The target is a pyrin domain-containing protein from Perciformes.

Target sequence: MSLKLLEAKWKPALSSILEELTEAEFRMMLFNLFKIPQGVKDGKAREYIPDLIVQYYGTEGSIFEIDKIMKNIPRNDAAVQEPLRPFVEKLKKQRQGKKGLKS

Starting minibinder sequence: MYEEAKAVFEVVKKEAREKGTDRSWNLLYAFNKTLVRRALEKAKRSGKNLFPYVNSMKILAELIKASRDDEKLQDFYIDLFFSNLKIIFSQ

This is the structural model for those sequences.
């Protein structure tokens, strides 16, 4: 699966995850996204935040960062974790494979 | 940092006071612990001794949690918490 295909699947999943957050949880998430300058966050409509996150963290980086943030809010419930889990598990397998195999 | 933290805190506090659930109050506590961690990181990088202010924030985070049923007392602890944060991030 190419990086472009992974990103194409991740962005809708991320958008779904963000729709599950209350305003307070969403604001906390944005606060914890320290790679994104405050002025840039403030200037974007909520619907563009998934694109912004991927822009600043990269596709794989954003998957791990969102996983970390959701654990710390916390949001460990199925509504957030089910959309997130396939991406996190895929990256963990890829990193285990890279350590153990030439590819 | 101080202004953004204060703005987010007010949103989280409003939700906690309106909903009154353990979950909404745990969110506020988690946010305050994040601010304490950021303040500690700032203090470690500073050439000034900011650790007394960080220690005060640690205590005040617990006092804010413990006073959720007394809004006047809680507001007093919140004001002190953010006064310490402001000092740390103004250095």

Every structure and outcome here reflects how a prediction model sees the interface; none is a laboratory measurement.

The first mutant combines L27F and F31L in binder helix 2, and it greatly underperforms the starting design in silico. Originally, binder L27 rests against target A24, E25, M28 and I73, while binder F31 meets target M28 and the target's own F31. With leucine and phenylalanine exchanged, the binder cannot be placed reliably. Both positions remain hydrophobic, which suggests a problem of shape. The starting design remains the template, the design on which new mutations are made.

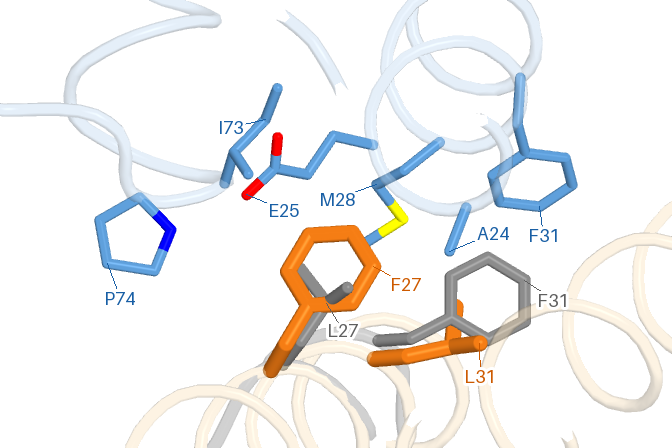
Binder L27F and F31L with target A24, E25, M28, F31, I73 and P74, showing old side chains in gray, new ones in orange and target residues in blue. The close-ups each come from a single predicted structure, whose polar contacts are dashed; some don't hold up in repeat predictions, and the text doesn't count them.

V12W, in helix 1, is strongly disfavored by the calculation. The template's valine sits against target A24, whereas the tryptophan mutant has no dependable predicted binding mode. A bulky indole probably cannot fit where the two helices approach so closely.

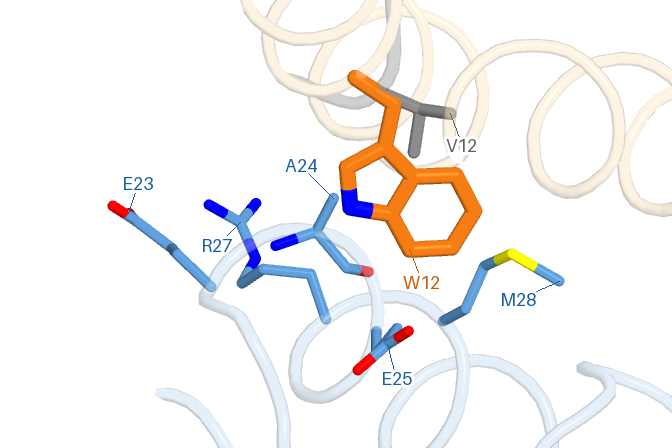
Binder V12W, laid onto the template's pose, with target E23, A24, E25, R27 and M28.

At the same position, V12T is expected to hurt. Threonine is about the size of valine, keeps the contact with target A24 and also reaches target M28. Since this packing survives, the likely cost is a polar hydroxyl placed among nonpolar side chains.

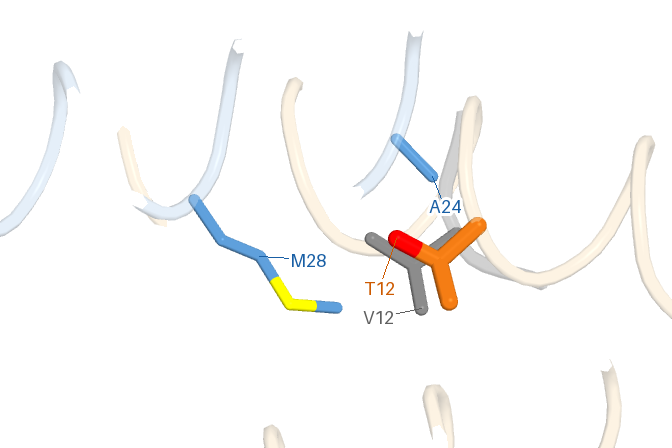
Binder V12T beside target A24 and M28.

The helix 2 mutation A30Y leaves the prediction essentially unchanged. Alanine only grazes target M28, N72 and I73, while tyrosine lies against target I73 and P74. This edge of the interface seems to have room for a ring without rewarding it, and the template keeps A30.

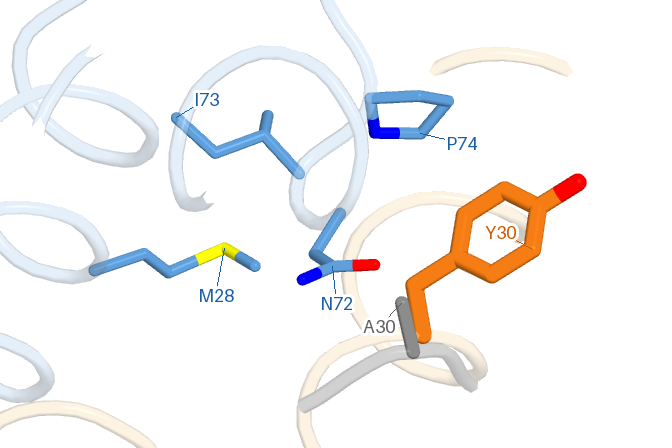
Binder A30Y with target M28, N72, I73 and P74.

A mutant pairing A5Y in helix 1 with F31W in helix 2 underperforms by a wide margin in silico. In the template, both binder residues touch target F31, and binder F31 also touches target M28. Enlarging both leaves no convincing model of the complex. Crowding around the target's ring is plausible, although the effects of the two mutations cannot be separated.

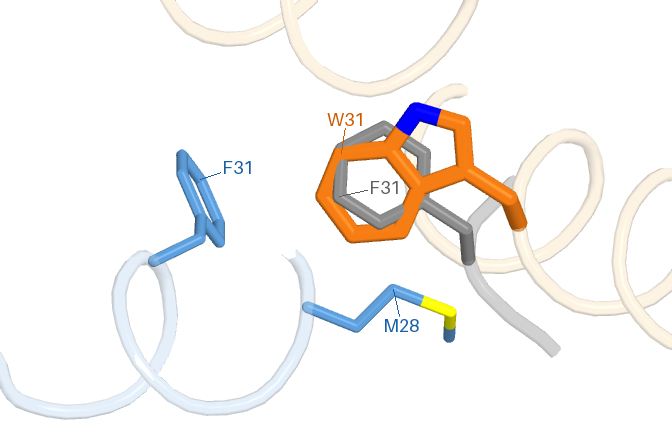
Binder F31W with target M28 and F31.

V8T, in helix 1, is favored by the calculation. Valine contacts target R27, M28 and F31; threonine keeps R27 and M28 but lets go of F31. Its hydroxyl may suit the neighborhood of a charged arginine while preserving a compact, branched shape. No new hydrogen bond appears, however, so the contacts do not establish the reason. This mutant becomes the template.

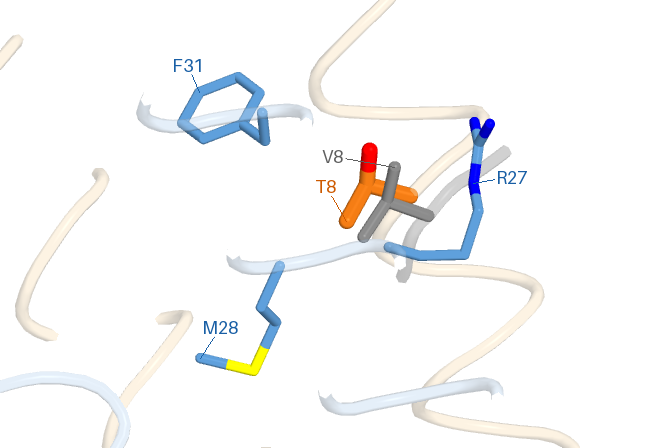
Binder V8T with target R27, M28 and F31.

On its own, L27F is expected to hurt badly. Leucine fits among target A24, E25, M28 and I73, but with phenylalanine the prediction no longer settles on an interface. The larger, rigid ring probably overfills the space. This mutation could therefore account for the earlier double mutant's result without any contribution from F31L.

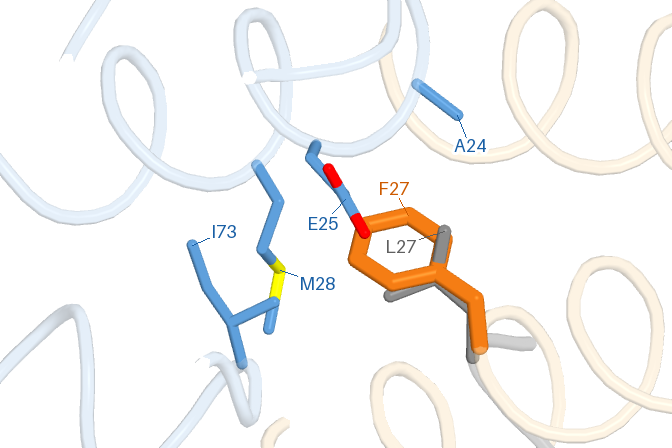
Binder L27F among target A24, E25, M28 and I73.

With A5V in helix 1, the mutant greatly underperforms in silico. Valine still touches target F31, as alanine does, but binder M1 loses its contact with that ring. Even two extra methyl groups may be enough to disturb how the start of the binder lies on the target.

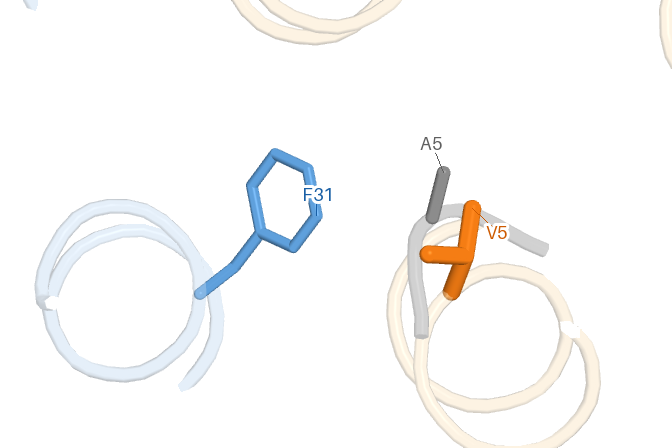
Binder A5V next to target F31.

Together, A5L and L27G are heavily disfavored by the calculation. The template's A5 meets target F31, and its L27 meets target A24, E25, M28 and I73; the mutant has no trustworthy docked arrangement. Leucine adds bulk where valine already seems too large, while glycine removes a side chain and tends to destabilize helices. Either could contribute.

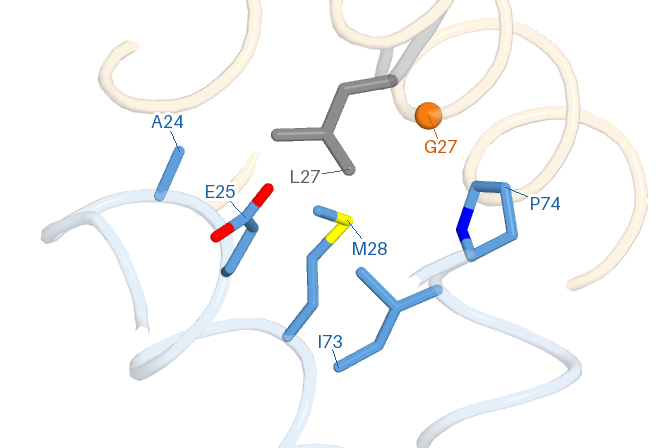
Binder L27G with target A24, E25, M28, I73 and P74.

Combining E15Q in helix 1 with R23E in helix 2 is expected to hurt. Binder Q15 stays against target A24 but lacks the hydrogen bond that glutamate makes to target T22. At binder position 23, charge reversal removes the salt bridge to target E25 and leaves no lasting contact, even though it also ends a like-charge approach to target R75. Either lost polar link could explain the decline.

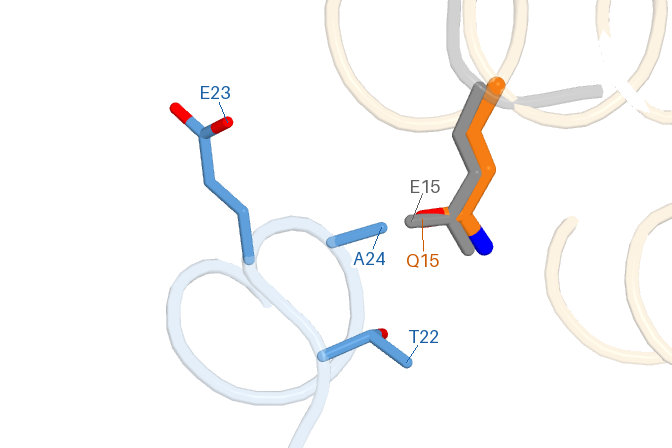
Binder E15Q with target T22, E23 and A24.

The mutant carrying T8V and R23K underperforms in silico. Valine regains target F31, but lysine only brushes target E25, where arginine forms a salt bridge. Binder V11 also loses target E23, and binder E15 loses its hydrogen bond to target T22. Because T8V undoes an earlier gain, the decline cannot be assigned to lysine alone.

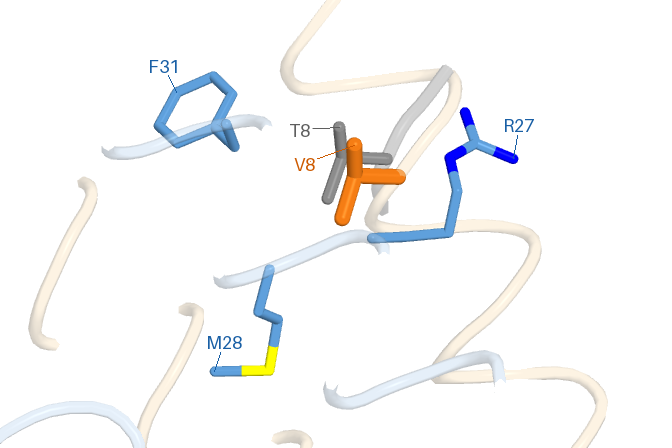
Binder T8V with target R27, M28 and F31.

With L27A and K44E, both in helix 2, the mutant outperforms the template in silico. Alanine retains target M28 while giving up leucine's contacts with target A24, E25 and I73. Meanwhile, binder E15 gains a hydrogen bond to the backbone of target A24, suggesting that the smaller side chain lets the binder seat itself better. Binder position 44 makes no persistent target contact as either lysine or glutamate. L27A is thus the likelier cause, but K44E could act through overall charge or helix stability. Both mutations join T8 in the new template.

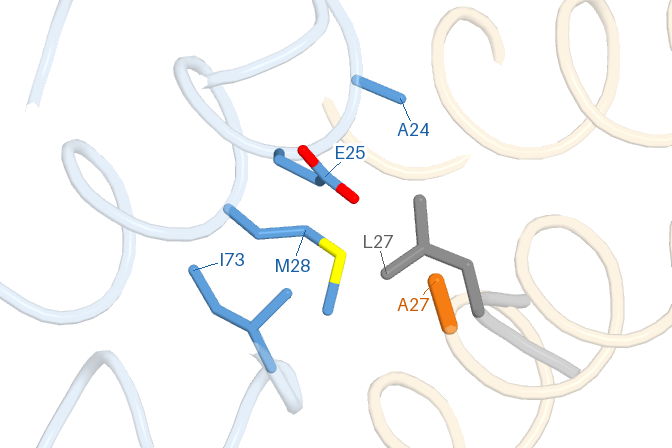
Binder L27A with target A24, E25, M28 and I73.

A5L alone is strongly disfavored by the calculation. Alanine's contact with target F31 gives way to a complex that cannot be modelled with confidence. As with A5V, the simplest reading is that little more than a methyl group fits here. The result also means that the earlier combination with L27G says little about glycine itself.

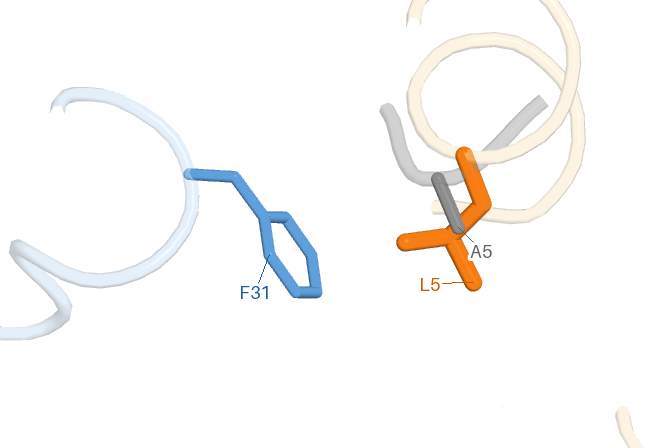
Binder A5L next to target F31.

On this template, T8V makes no appreciable difference in silico. Valine adds target F31 to the contacts with target R27 and M28, while binder E4 loses its salt bridge to target K41 and binder E15 its hydrogen bond to the target A24 backbone. These changes may offset one another, and threonine's earlier advantage appears to depend on the surrounding sequence. The template retains T8.

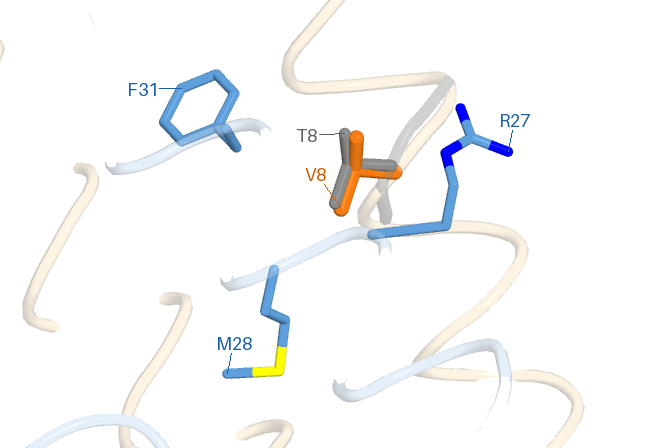
Binder T8V beside target R27, M28 and F31.

A27P is expected to hurt. Proline touches target M28 just as alanine does, yet the salt bridges from binder E4 to target K41 and from binder R23 to target E25 both disappear. Proline lacks the backbone NH needed for helical hydrogen bonding, so it may distort helix 2 and shift the wider interface.

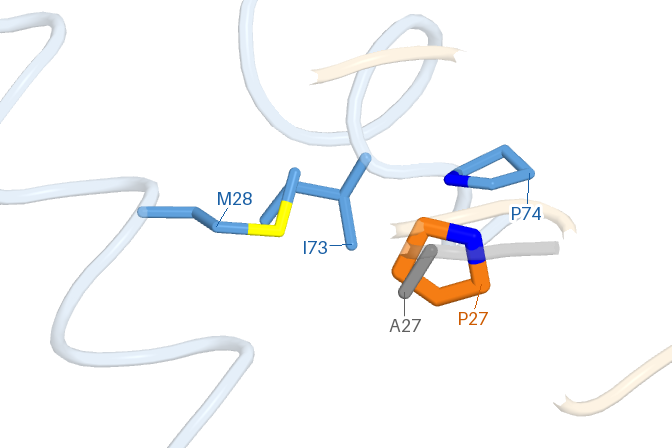
Binder A27P with target M28, I73 and P74.

E4Q, in helix 1, is neither favored nor disfavored by the calculation. Glutamine preserves the packing against target F31 and Q38 and trades the salt bridge with target K41 for a hydrogen bond to Q38. A neutral polar side chain of the same length apparently serves as well as the acid. E4 stays in the template.

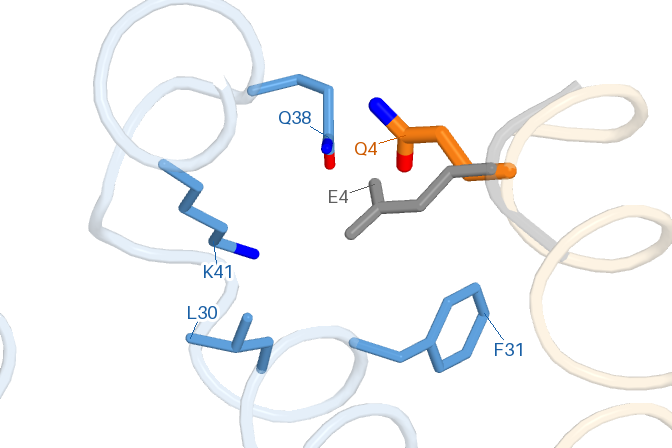
Binder E4Q with target L30, F31, Q38 and K41.

Introducing T8Y with R23K yields a mutant that severely underperforms in silico. In the template, binder T8 lies against target R27 and M28, and binder R23 pairs with target E25 while leaning on target R75. The mutant's placement is too uncertain to assign contacts. Tyrosine may be too large for a site that accepts threonine and valine, and lysine may replace arginine poorly, but neither effect is isolated.

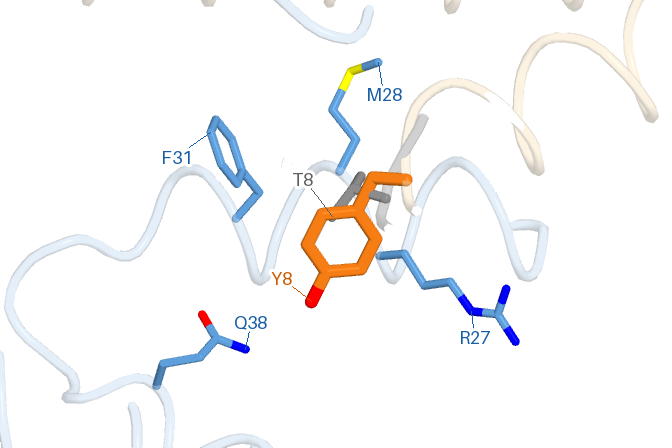
Binder T8Y with target R27, M28, F31 and Q38.

The helix 1 pair E4D and E15K is expected to hurt greatly. The template's E4 reaches target F31, Q38 and K41, and its E15 hydrogen-bonds to target T22 and the backbone of target A24. No reliable complex emerges for the mutant. Aspartate has a shorter reach than glutamate, and lysine's charged amine cannot accept hydrogen bonds, so the helix may lose its hold at either end or both.

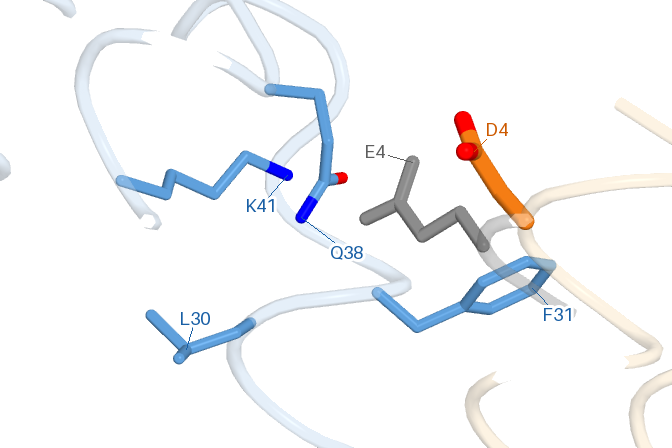
Binder E4D with target L30, F31, Q38 and K41.

The best design overall carries V8T, L27A and K44E. It far outperforms the starting design in silico, and its interface is predicted with confidence.

Final minibinder sequence: MYEEAKATFEVVKKEAREKGTDRSWNALYAFNKTLVRRALEKAERSGKNLFPYVNSMKILAELIKASRDDEKLQDFYIDLFFSNLKIIFSQ

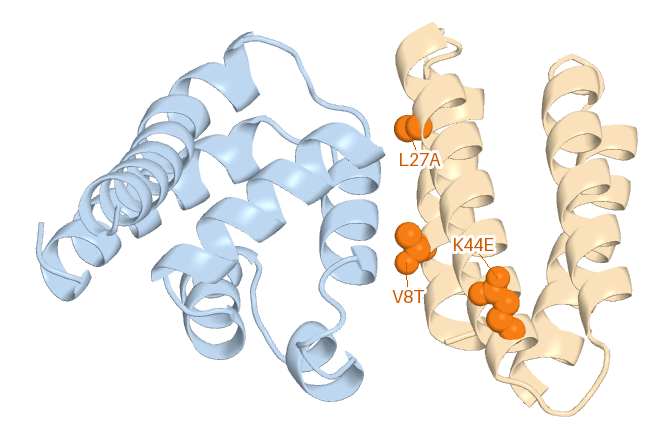
The whole final complex, with the target in pale blue, the binder in pale orange and the side chains changed by V8T, L27A and K44E as orange spheres.

Against this target, the predictions favor two binder helices fitted closely over the nonpolar patch formed by target A24, M28 and F31. Compact side chains suit the binder's central positions: alanine at 5, threonine or valine at 8, valine at 12 and alanine at 27, with the caveat that A27 arrives together with E44. Binder M1, V11, F31, L35 and R38 complete the modelled packing, although no single mutation tests their individual importance.

Around this core, the predictions favor long polar side chains on the binder: glutamate or glutamine at 4, near target Q38 and K41; glutamate at 15, facing target T22 and the A24 backbone; and arginine at 23, opposite target E25. The evidence for positions 15 and 23 comes only from double mutants. The calculations argue against added bulk at binder position 5, a large ring at 12 or 27, a hydroxyl at 12 and proline at 27, and more tentatively against a large ring at 8 or reversed charges at 15 and 23. A close fit that preserves the surrounding polar links appears to matter more than extra contact from larger side chains.